Scientist: The target is the bacterial large ribosomal subunit protein uL29: MKAAEIRNYSDEELKKLLLEKKKQLMDMRFQHAMGQLRNTAQIKEVRRDIARIRTILRERELGIRR

The starting binder is a nanobody: QVQLQESGGGLVQPGGSLRLSCAASGLTYPILFMSWYRQAPGKERELVATTMREGDVSQYADSVKGRFTISRDNAKNTVSLQMNSLKPEDTAVYYCNLVLEVPGGEEDYWGQGTQVTVSS

Structure prediction before any mutation:
């Protein structure tokens, strides 16, 4: 997801999305361990989305909106 | 030099309980995941339980859901596995695993393993 797209979400929506992304990451880790995950780059993509969401939530907490 | 020390394994009868513990030292990077794997003789190592550093998301193999609980104490860098209603098929060497977020990626660290034997 792009940062601009993430910034359209409210704080409550981002907190919910963050939890959903963490659950998705855990499901992908199990799929990978069972040899069922075709593209391991998806794990990295989900981790990056998590990091972006956390950064935007921290910026809003500090009063920075960019 | 990251070091992982497992403890709590042993021999137990079916239906019994054990609590495994894994203490980490020498951490130089943040933990991403704390996990327990197991390997039975002649089988591939399998992921049993995993949790994120925040402890808000945990997941389990279908074969252990409802019986095993992963927990952690970040102040002590310790992860535990409470194993209830143990079955003979739970017999395995159990390994503690940490995944750390390092520059440029991830690094896995493994304990030496602790034997769990469930036998009548």
């Amino acid at each position: 997801m792009k940062a601009a797209e993430i910034r359209n979400y409210s704080d409550e929506e981002l907190k919910k999305l963050l939890l959903e992304k963490k659950k998705q990451l855990m499901d992908m880790r199990f799929q990978h361990a069972m040899g069922q995950l075709r593209n391991t780059a998806q794990i990295k993509e989900v981790r990056r989305d998590i990091a972006r969401i956390r950064t935007i939530l921290r910026e809003r907490e500090l009063g920075i909106r960019r | 030099q990251v070091q992982l020390q497992e403890s709590g394994g042993g021999l137990v009868q079916p239906g019994g309980s054990l609590r495994l513990s894994c203490a980490a030292s020498g951490l130089t990077y943040p933990i991403l995941f704390m996990s327990w794997y197991r390997q039975a003789p002649g089988k591939e190592r399998e992921l049993v339980a995993t949790t994120m550093r925040e402890g808000d998301v945990s997941q389990y193999a279908d074969s252990v859901k409802g019986r095993f609980t992963i927990s952690r104490d970040n102040a002590k860098n310790t992860v535990s596995l409470q194993m209830n209603s143990l079955k003979p098929e739970d017999t395995a060497v159990y390994y503690c695993n940490l995944v750390l977020e390092v520059p440029g990626g991830e690094e896995d660290y493994w304990g030496q393993g602790t034997q769990v034997t469930v036998s009548s």

Where do they meet?

Colleague: On a helical face of the target, where a greasy patch of Leu25, Met26 and Phe30 lies among the charged Lys22, Lys23, Asp27, Arg29, Arg47 and Arg54. The nanobody reaches it with all three CDR loops and its framework Leu47. Numbering is sequential along each chain. All structures and binding changes here are computed, not measured.

Scientist: Each trial edits the best binder so far, the parent sequence. I claim Met52→Leu + Glu101→Asp leaves predicted binding about the same. True or false?

Colleague: True. In CDR2, leucine keeps methionine's packing on the target's Lys22 and Met26 and adds Lys23. In CDR3, residue 101 trades a faint touch on the target's Arg47 for a salt bridge with Arg54. But the pose shifts, and the binder's Glu54 and Asp56 lose salt bridges, so gains and losses may cancel. The parent sequence stays.

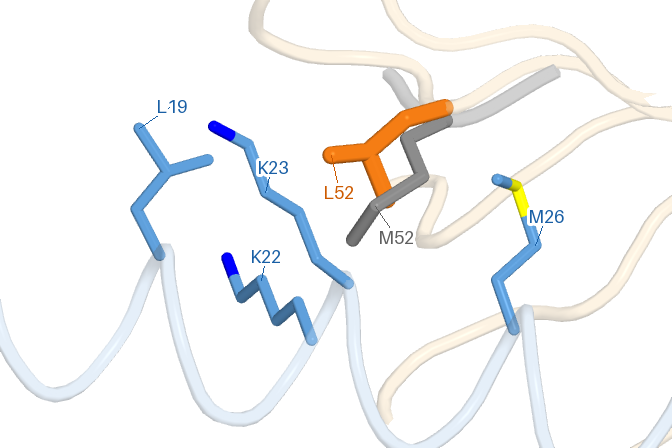
Met52→Leu near the target's Lys22, Lys23 and Met26, with the old binder laid onto the new pose (old side chain gray, new orange, target residues blue). These views use one predicted model apiece and draw its polar contacts as dashes; the text follows the consensus of the predictions, so the two can differ.

Scientist: Assume Phe33→Asp is introduced. Is binding predicted to drop?

Colleague: Yes, it is. In CDR1, Phe33 rests on the target's Leu25, Met26 and Arg29. With aspartate, no reliable pose emerges. Despite the nearby arginine, a short charged group probably cannot replace that nonpolar cover.

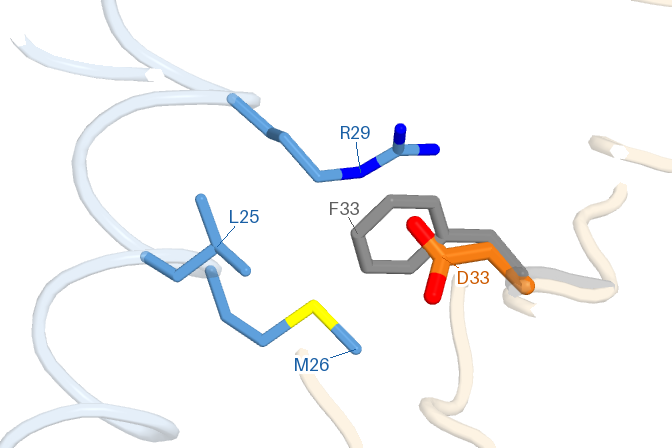
Phe33→Asp laid onto the earlier pose, beside the target's Leu25, Met26 and Arg29.

Scientist: Is Phe33→Met a predicted improvement over the parent sequence?

Colleague: No, it's on par, so we keep phenylalanine. Methionine still lies against the target's Leu25 and Arg29, though not Met26, and the binder's Leu32 picks up Leu25 and Arg47. Hydrophobic bulk seems to matter more than an aromatic ring.

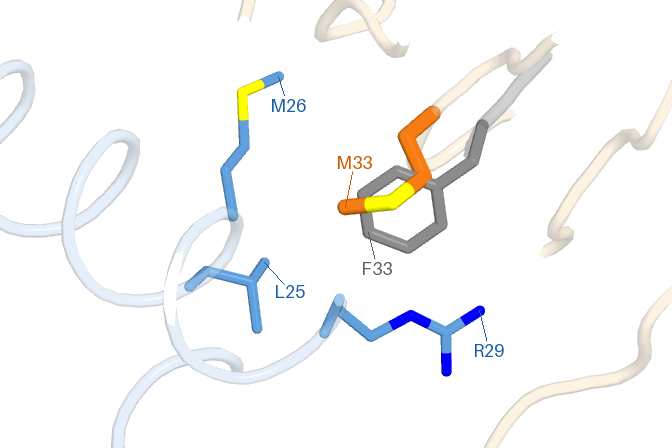
Phe33→Met with the target's Leu25, Met26 and Arg29.

Scientist: Suppose we introduce Phe33→Arg. What happens to binding?

Colleague: It is expected to weaken, and the binder's placement becomes uncertain. Arginine is long like methionine, but it would bring a positive charge onto the greasy patch, beside the target's own Arg29.

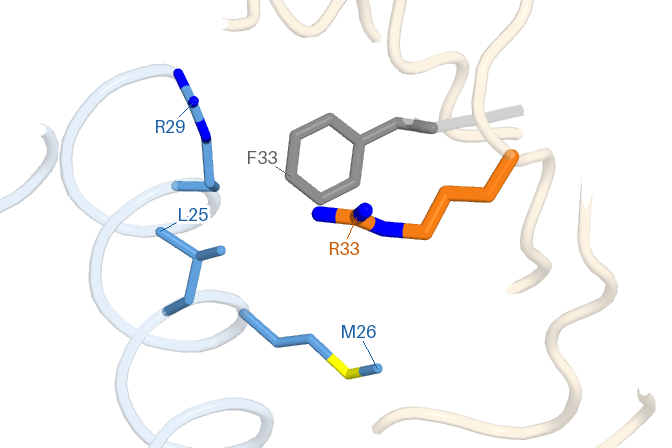
Phe33→Arg with the target's Leu25, Met26 and Arg29.

Scientist: True or false: the Ser35→Tyr variant and the parent sequence bind about equally?

Colleague: False; the variant is predicted to bind worse. Ser35, in CDR1, hydrogen-bonds to the target's Arg29. Tyrosine also has a hydroxyl, but gives no dependable pose, perhaps because its ring is too large for the space.

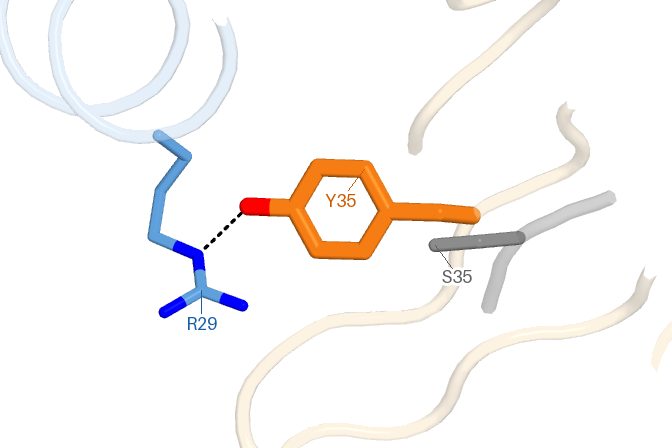
Ser35→Tyr beside the target's Arg29.

Scientist: With Leu32→Ile + Ser35→Pro, does predicted binding fall?

Colleague: Yes, it falls. In the parent sequence, CDR1's Leu32 only grazes the target's Arg47, while Ser35 bonds to Arg29. The variant has no convincing pose. Proline may disturb the strand beneath the interface, but I can't separate its effect from isoleucine's.

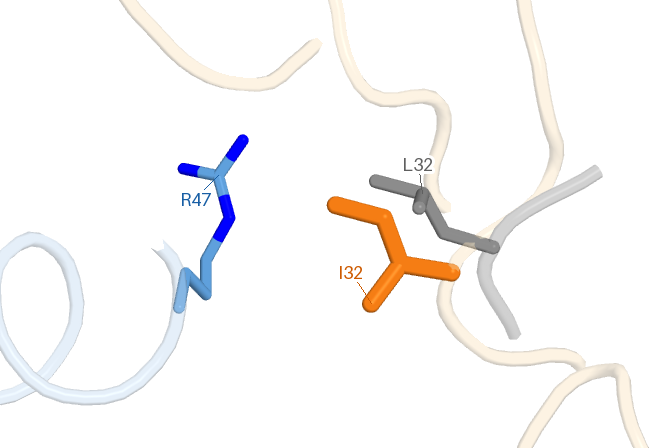
Leu32→Ile beside the target's Arg47.

Scientist: Does Glu54→Pro + Val99→Arg improve on the parent sequence?

Colleague: No, it's a predicted step backward, with the docking left unresolved. Proline removes the CDR2 carboxylate that pairs with the target's Lys22 and Arg54. In CDR3, Val99 just brushes the target's Arg29, so arginine there could bring like charges together. Either might be responsible.

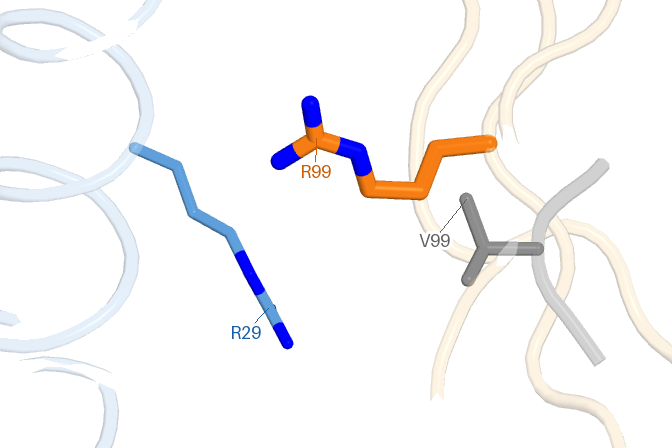
Val99→Arg beside the target's Arg29.

Scientist: What would Asp108→Glu do to binding?

Colleague: It is predicted to improve it, and this becomes the parent sequence. Neither side chain at this CDR3 position touches the target steadily, so its own contacts don't explain the gain. The effect may be indirect: the binder's Leu32 now packs on the target's Arg47, while Thr50 packs on Arg29 and Asn97 hydrogen-bonds to it.

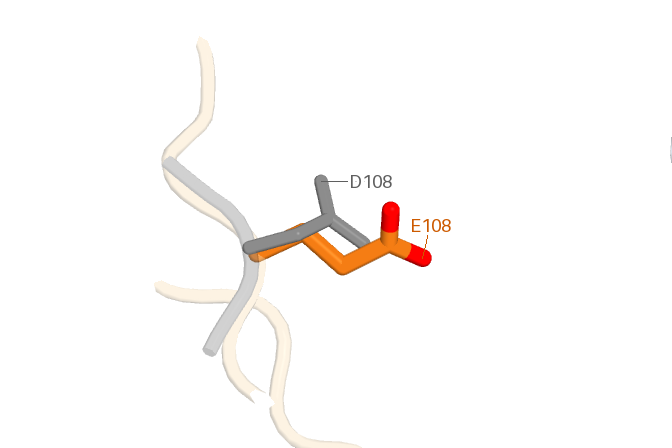
Asp108→Glu, with no target residue close enough to draw.

Scientist: I claim Thr51→Ser + Glu101→Ser makes little difference. True or false?

Colleague: False; computed binding is worse, and no pose is trustworthy. CDR2's Thr51 hardly meets the target's Met26, but in this parent sequence Glu101 lies against the target's Arg47 and forms a salt bridge. Losing that charge is a plausible cause, though neither edit is tested alone.

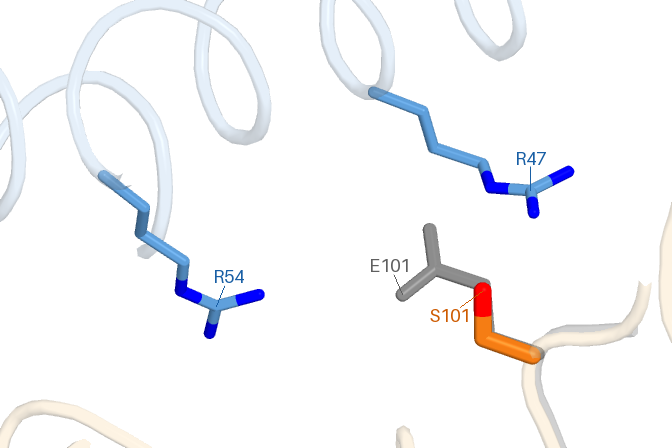
Glu101→Ser laid onto the earlier pose, near the target's Arg47 and Arg54.

Scientist: Assume Leu32→Pro. Is binding expected to drop?

Colleague: Yes, a drop is predicted. Leucine leans on the target's Arg47, whereas proline makes no lasting contact. The binder's Ser35 and Thr50 also lose their hydrogen bonds to Arg29, suggesting the damage spreads beyond one side chain. A new bond from the binder's Gln59 to the backbone of Asp27 doesn't make up for it.

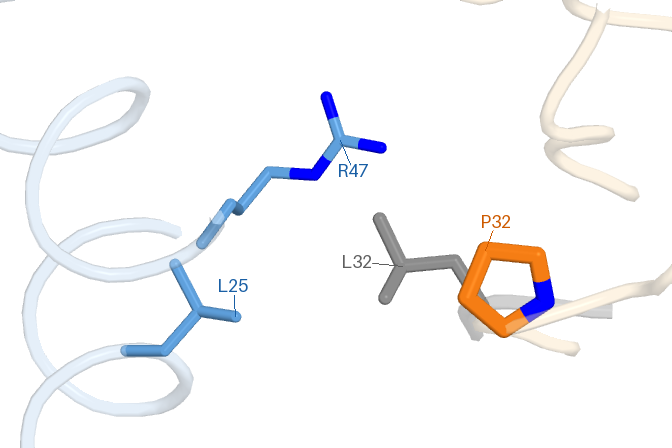
Leu32→Pro near the target's Leu25 and Arg47.

Scientist: Is Gly105→Asp an improvement?

Colleague: No, it's predicted to be level, and isn't carried forward. This CDR3 residue hydrogen-bonds to the target's Arg47 through its backbone, which aspartate does just as glycine does. The added charge forms no salt bridge, even on this basic surface.

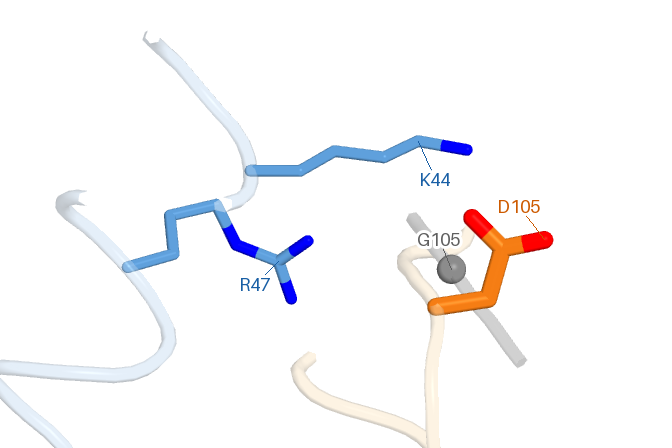
Gly105→Asp near the target's Lys44 and Arg47.

Scientist: Suppose we make Phe33→Arg + Arg53→Leu. What happens?

Colleague: Predicted binding weakens sharply, with no credible pose. Leucine removes a CDR2 positive charge that sits close to the target's Arg54, which sounds helpful. But phenylalanine's packing on Leu25, Met26 and Arg29 is sacrificed again, and leucine's own effect remains unknown.

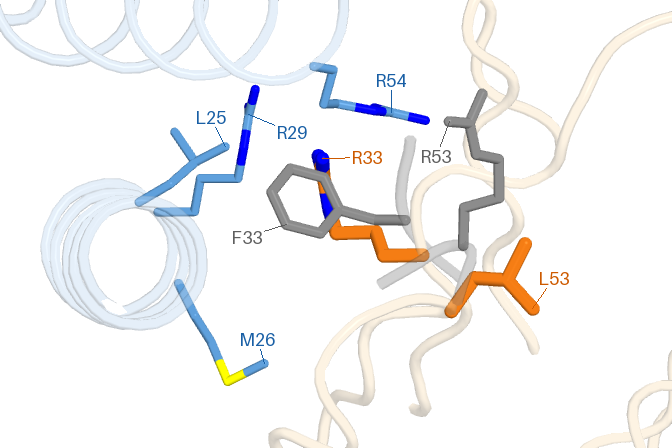
Phe33→Arg + Arg53→Leu with the target's Leu25, Met26, Arg29 and Arg54.

Scientist: True or false: Glu54→Arg + Gly105→Ser binds about as well as the parent sequence?

Colleague: False; it's modelled as weaker, and its position on the target is unclear. Serine could in principle keep glycine's backbone bond to the target's Arg47, as aspartate does. I therefore suspect the charge reversal, which puts arginine where glutamate pairs with the target's Lys22 and Arg54.

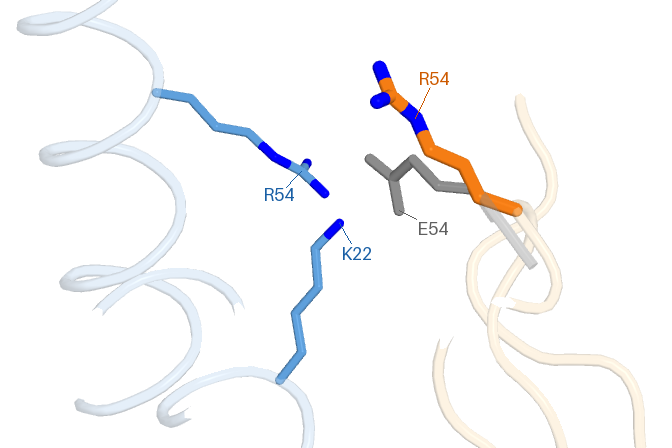
Glu54→Arg near the target's Lys22 and Arg54.

Scientist: If we introduce Gln59→Phe, does predicted binding decline?

Colleague: Yes, it declines. In CDR2, glutamine packs on the target's Met26 and Phe30 and hydrogen-bonds to Asp27. Phenylalanine touches those same residues but cannot make the bond. The pose shifts, and the binder's Ser35 and Thr50 lose their bonds to Arg29. This edge of the greasy patch seems to suit a polar tip.

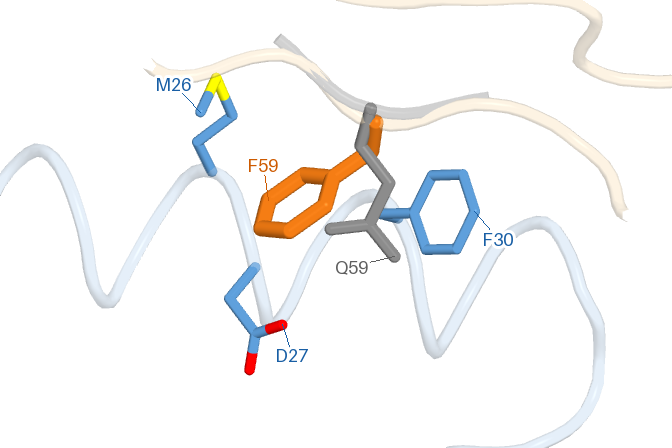
Gln59→Phe by the target's Met26, Asp27 and Phe30, with the old binder laid onto the new pose.

Scientist: Is Ser35→Ala + Asp56→Asn an improvement?

Colleague: Yes, a large predicted one, giving a new parent sequence. Ser35's hydrogen bond to the target's Arg29 and CDR2 Asp56's salt bridge with Lys22 both go, and neither replacement makes steady contact. Instead the pose shifts: the binder's Leu32 moves from the target's Arg47 to Lys22, Leu47 gains Met34, and Met52 gains Lys23. The new packing may outweigh the lost bonds, but neither edit can be credited alone.

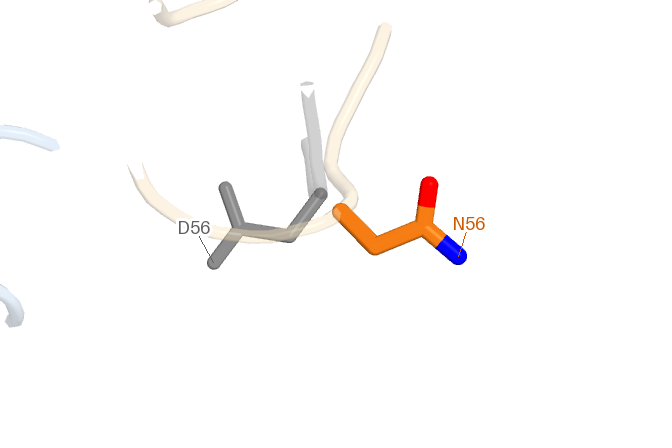
Asp56→Asn, with the old binder laid onto the new pose and no target residue close enough to draw.

Scientist: What would Thr50→Ile + Ser58→Thr do?

Colleague: Binding is expected to weaken greatly. In CDR2, residue 50 still packs on the target's Met26, and residue 58 still only skims it. The binder's Gln59 gains Met26 while its Leu47 loses Met34. Added bulk might disturb the fit, but these modest contact changes don't explain so large a loss.

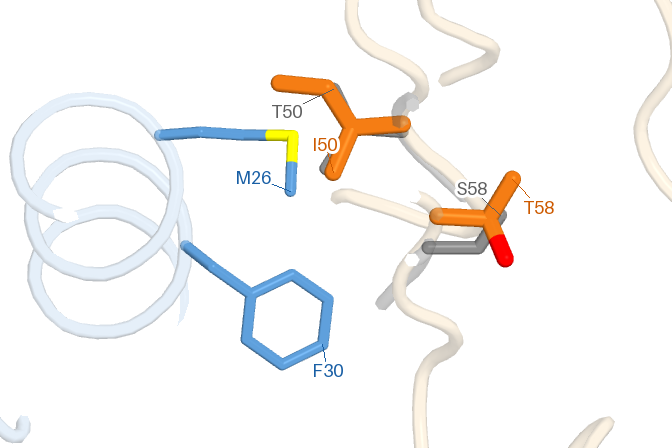
Thr50→Ile + Ser58→Thr near the target's Met26 and Phe30.

Scientist: I claim Gly55→Leu leaves binding about equal. True or false?

Colleague: False; the variant is predicted to bind better, and we keep it. Glycine, in CDR2, scarcely reaches the target's Leu19. Leucine packs on both Leu19 and Lys23, probably extending the nonpolar interface, since lysine offers a hydrocarbon stem as well as a charge.

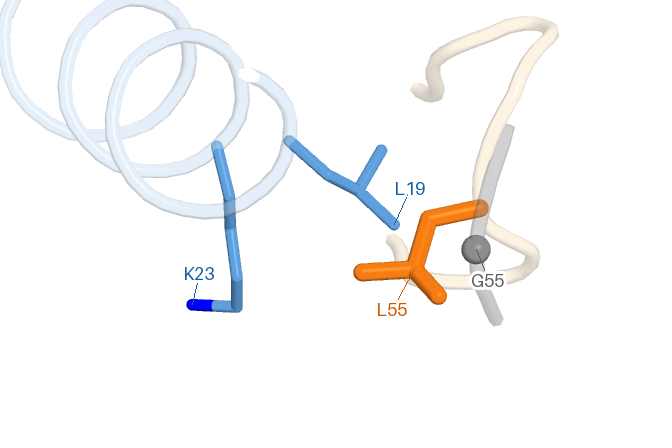
Gly55→Leu beside the target's Leu19 and Lys23.

Scientist: Which design comes out best overall?

Colleague: That last one, carrying Ser35→Ala + Gly55→Leu + Asp56→Asn + Asp108→Glu. Its interface is modelled with confidence, and it is predicted to bind far better than the start.

Its sequence is: QVQLQESGGGLVQPGGSLRLSCAASGLTYPILFMAWYRQAPGKERELVATTMRELNVSQYADSVKGRFTISRDNAKNTVSLQMNSLKPEDTAVYYCNLVLEVPGGEEEYWGQGTQVTVSS

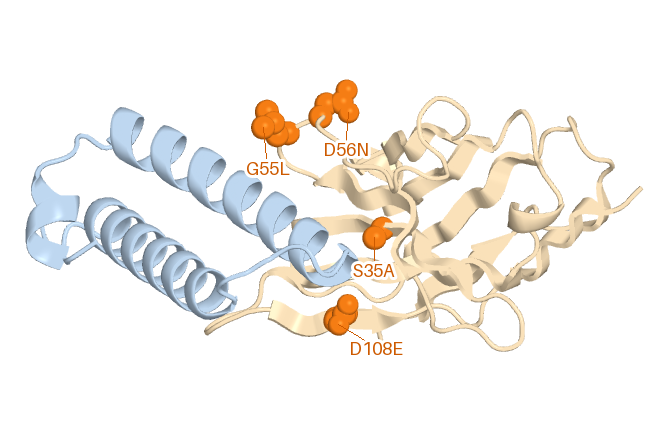
The final complex, with the target pale blue, the binder pale orange and the side chains that differ from the start as orange spheres.

Scientist: So what does this target want from a binder?

Colleague: The predictions favor a nonpolar center with acidic side chains around it. The binder needs a large hydrophobic residue at 33, phenylalanine or methionine, over the target's Leu25 and Arg29. Its Thr50, Met52 and Val57 cover Met26, and its Leu47 covers the target's Phe30, Ala33 and Met34. Binder leucines at 32 and 55 extend the packing to Lys22 and to Leu19 and Lys23, respectively.

Around that, the binder's Glu54 pairs with the target's Lys22, Glu101 with Lys22 and Arg54, Glu106 with Arg47, and Glu108, in the final pose, with Arg29. The binder's Gln59 supplies a polar partner for Asp27.

The predictions argue against charge at binder position 33, bulk at 35, proline at 32 and phenylalanine at 59. Less certainly, since those edits come in pairs, they discourage removing the acids at 54 and 101 or enlarging 50 and 58 together. Not every polar contact needs keeping, though: the best design does without those of Ser35 and Asp56.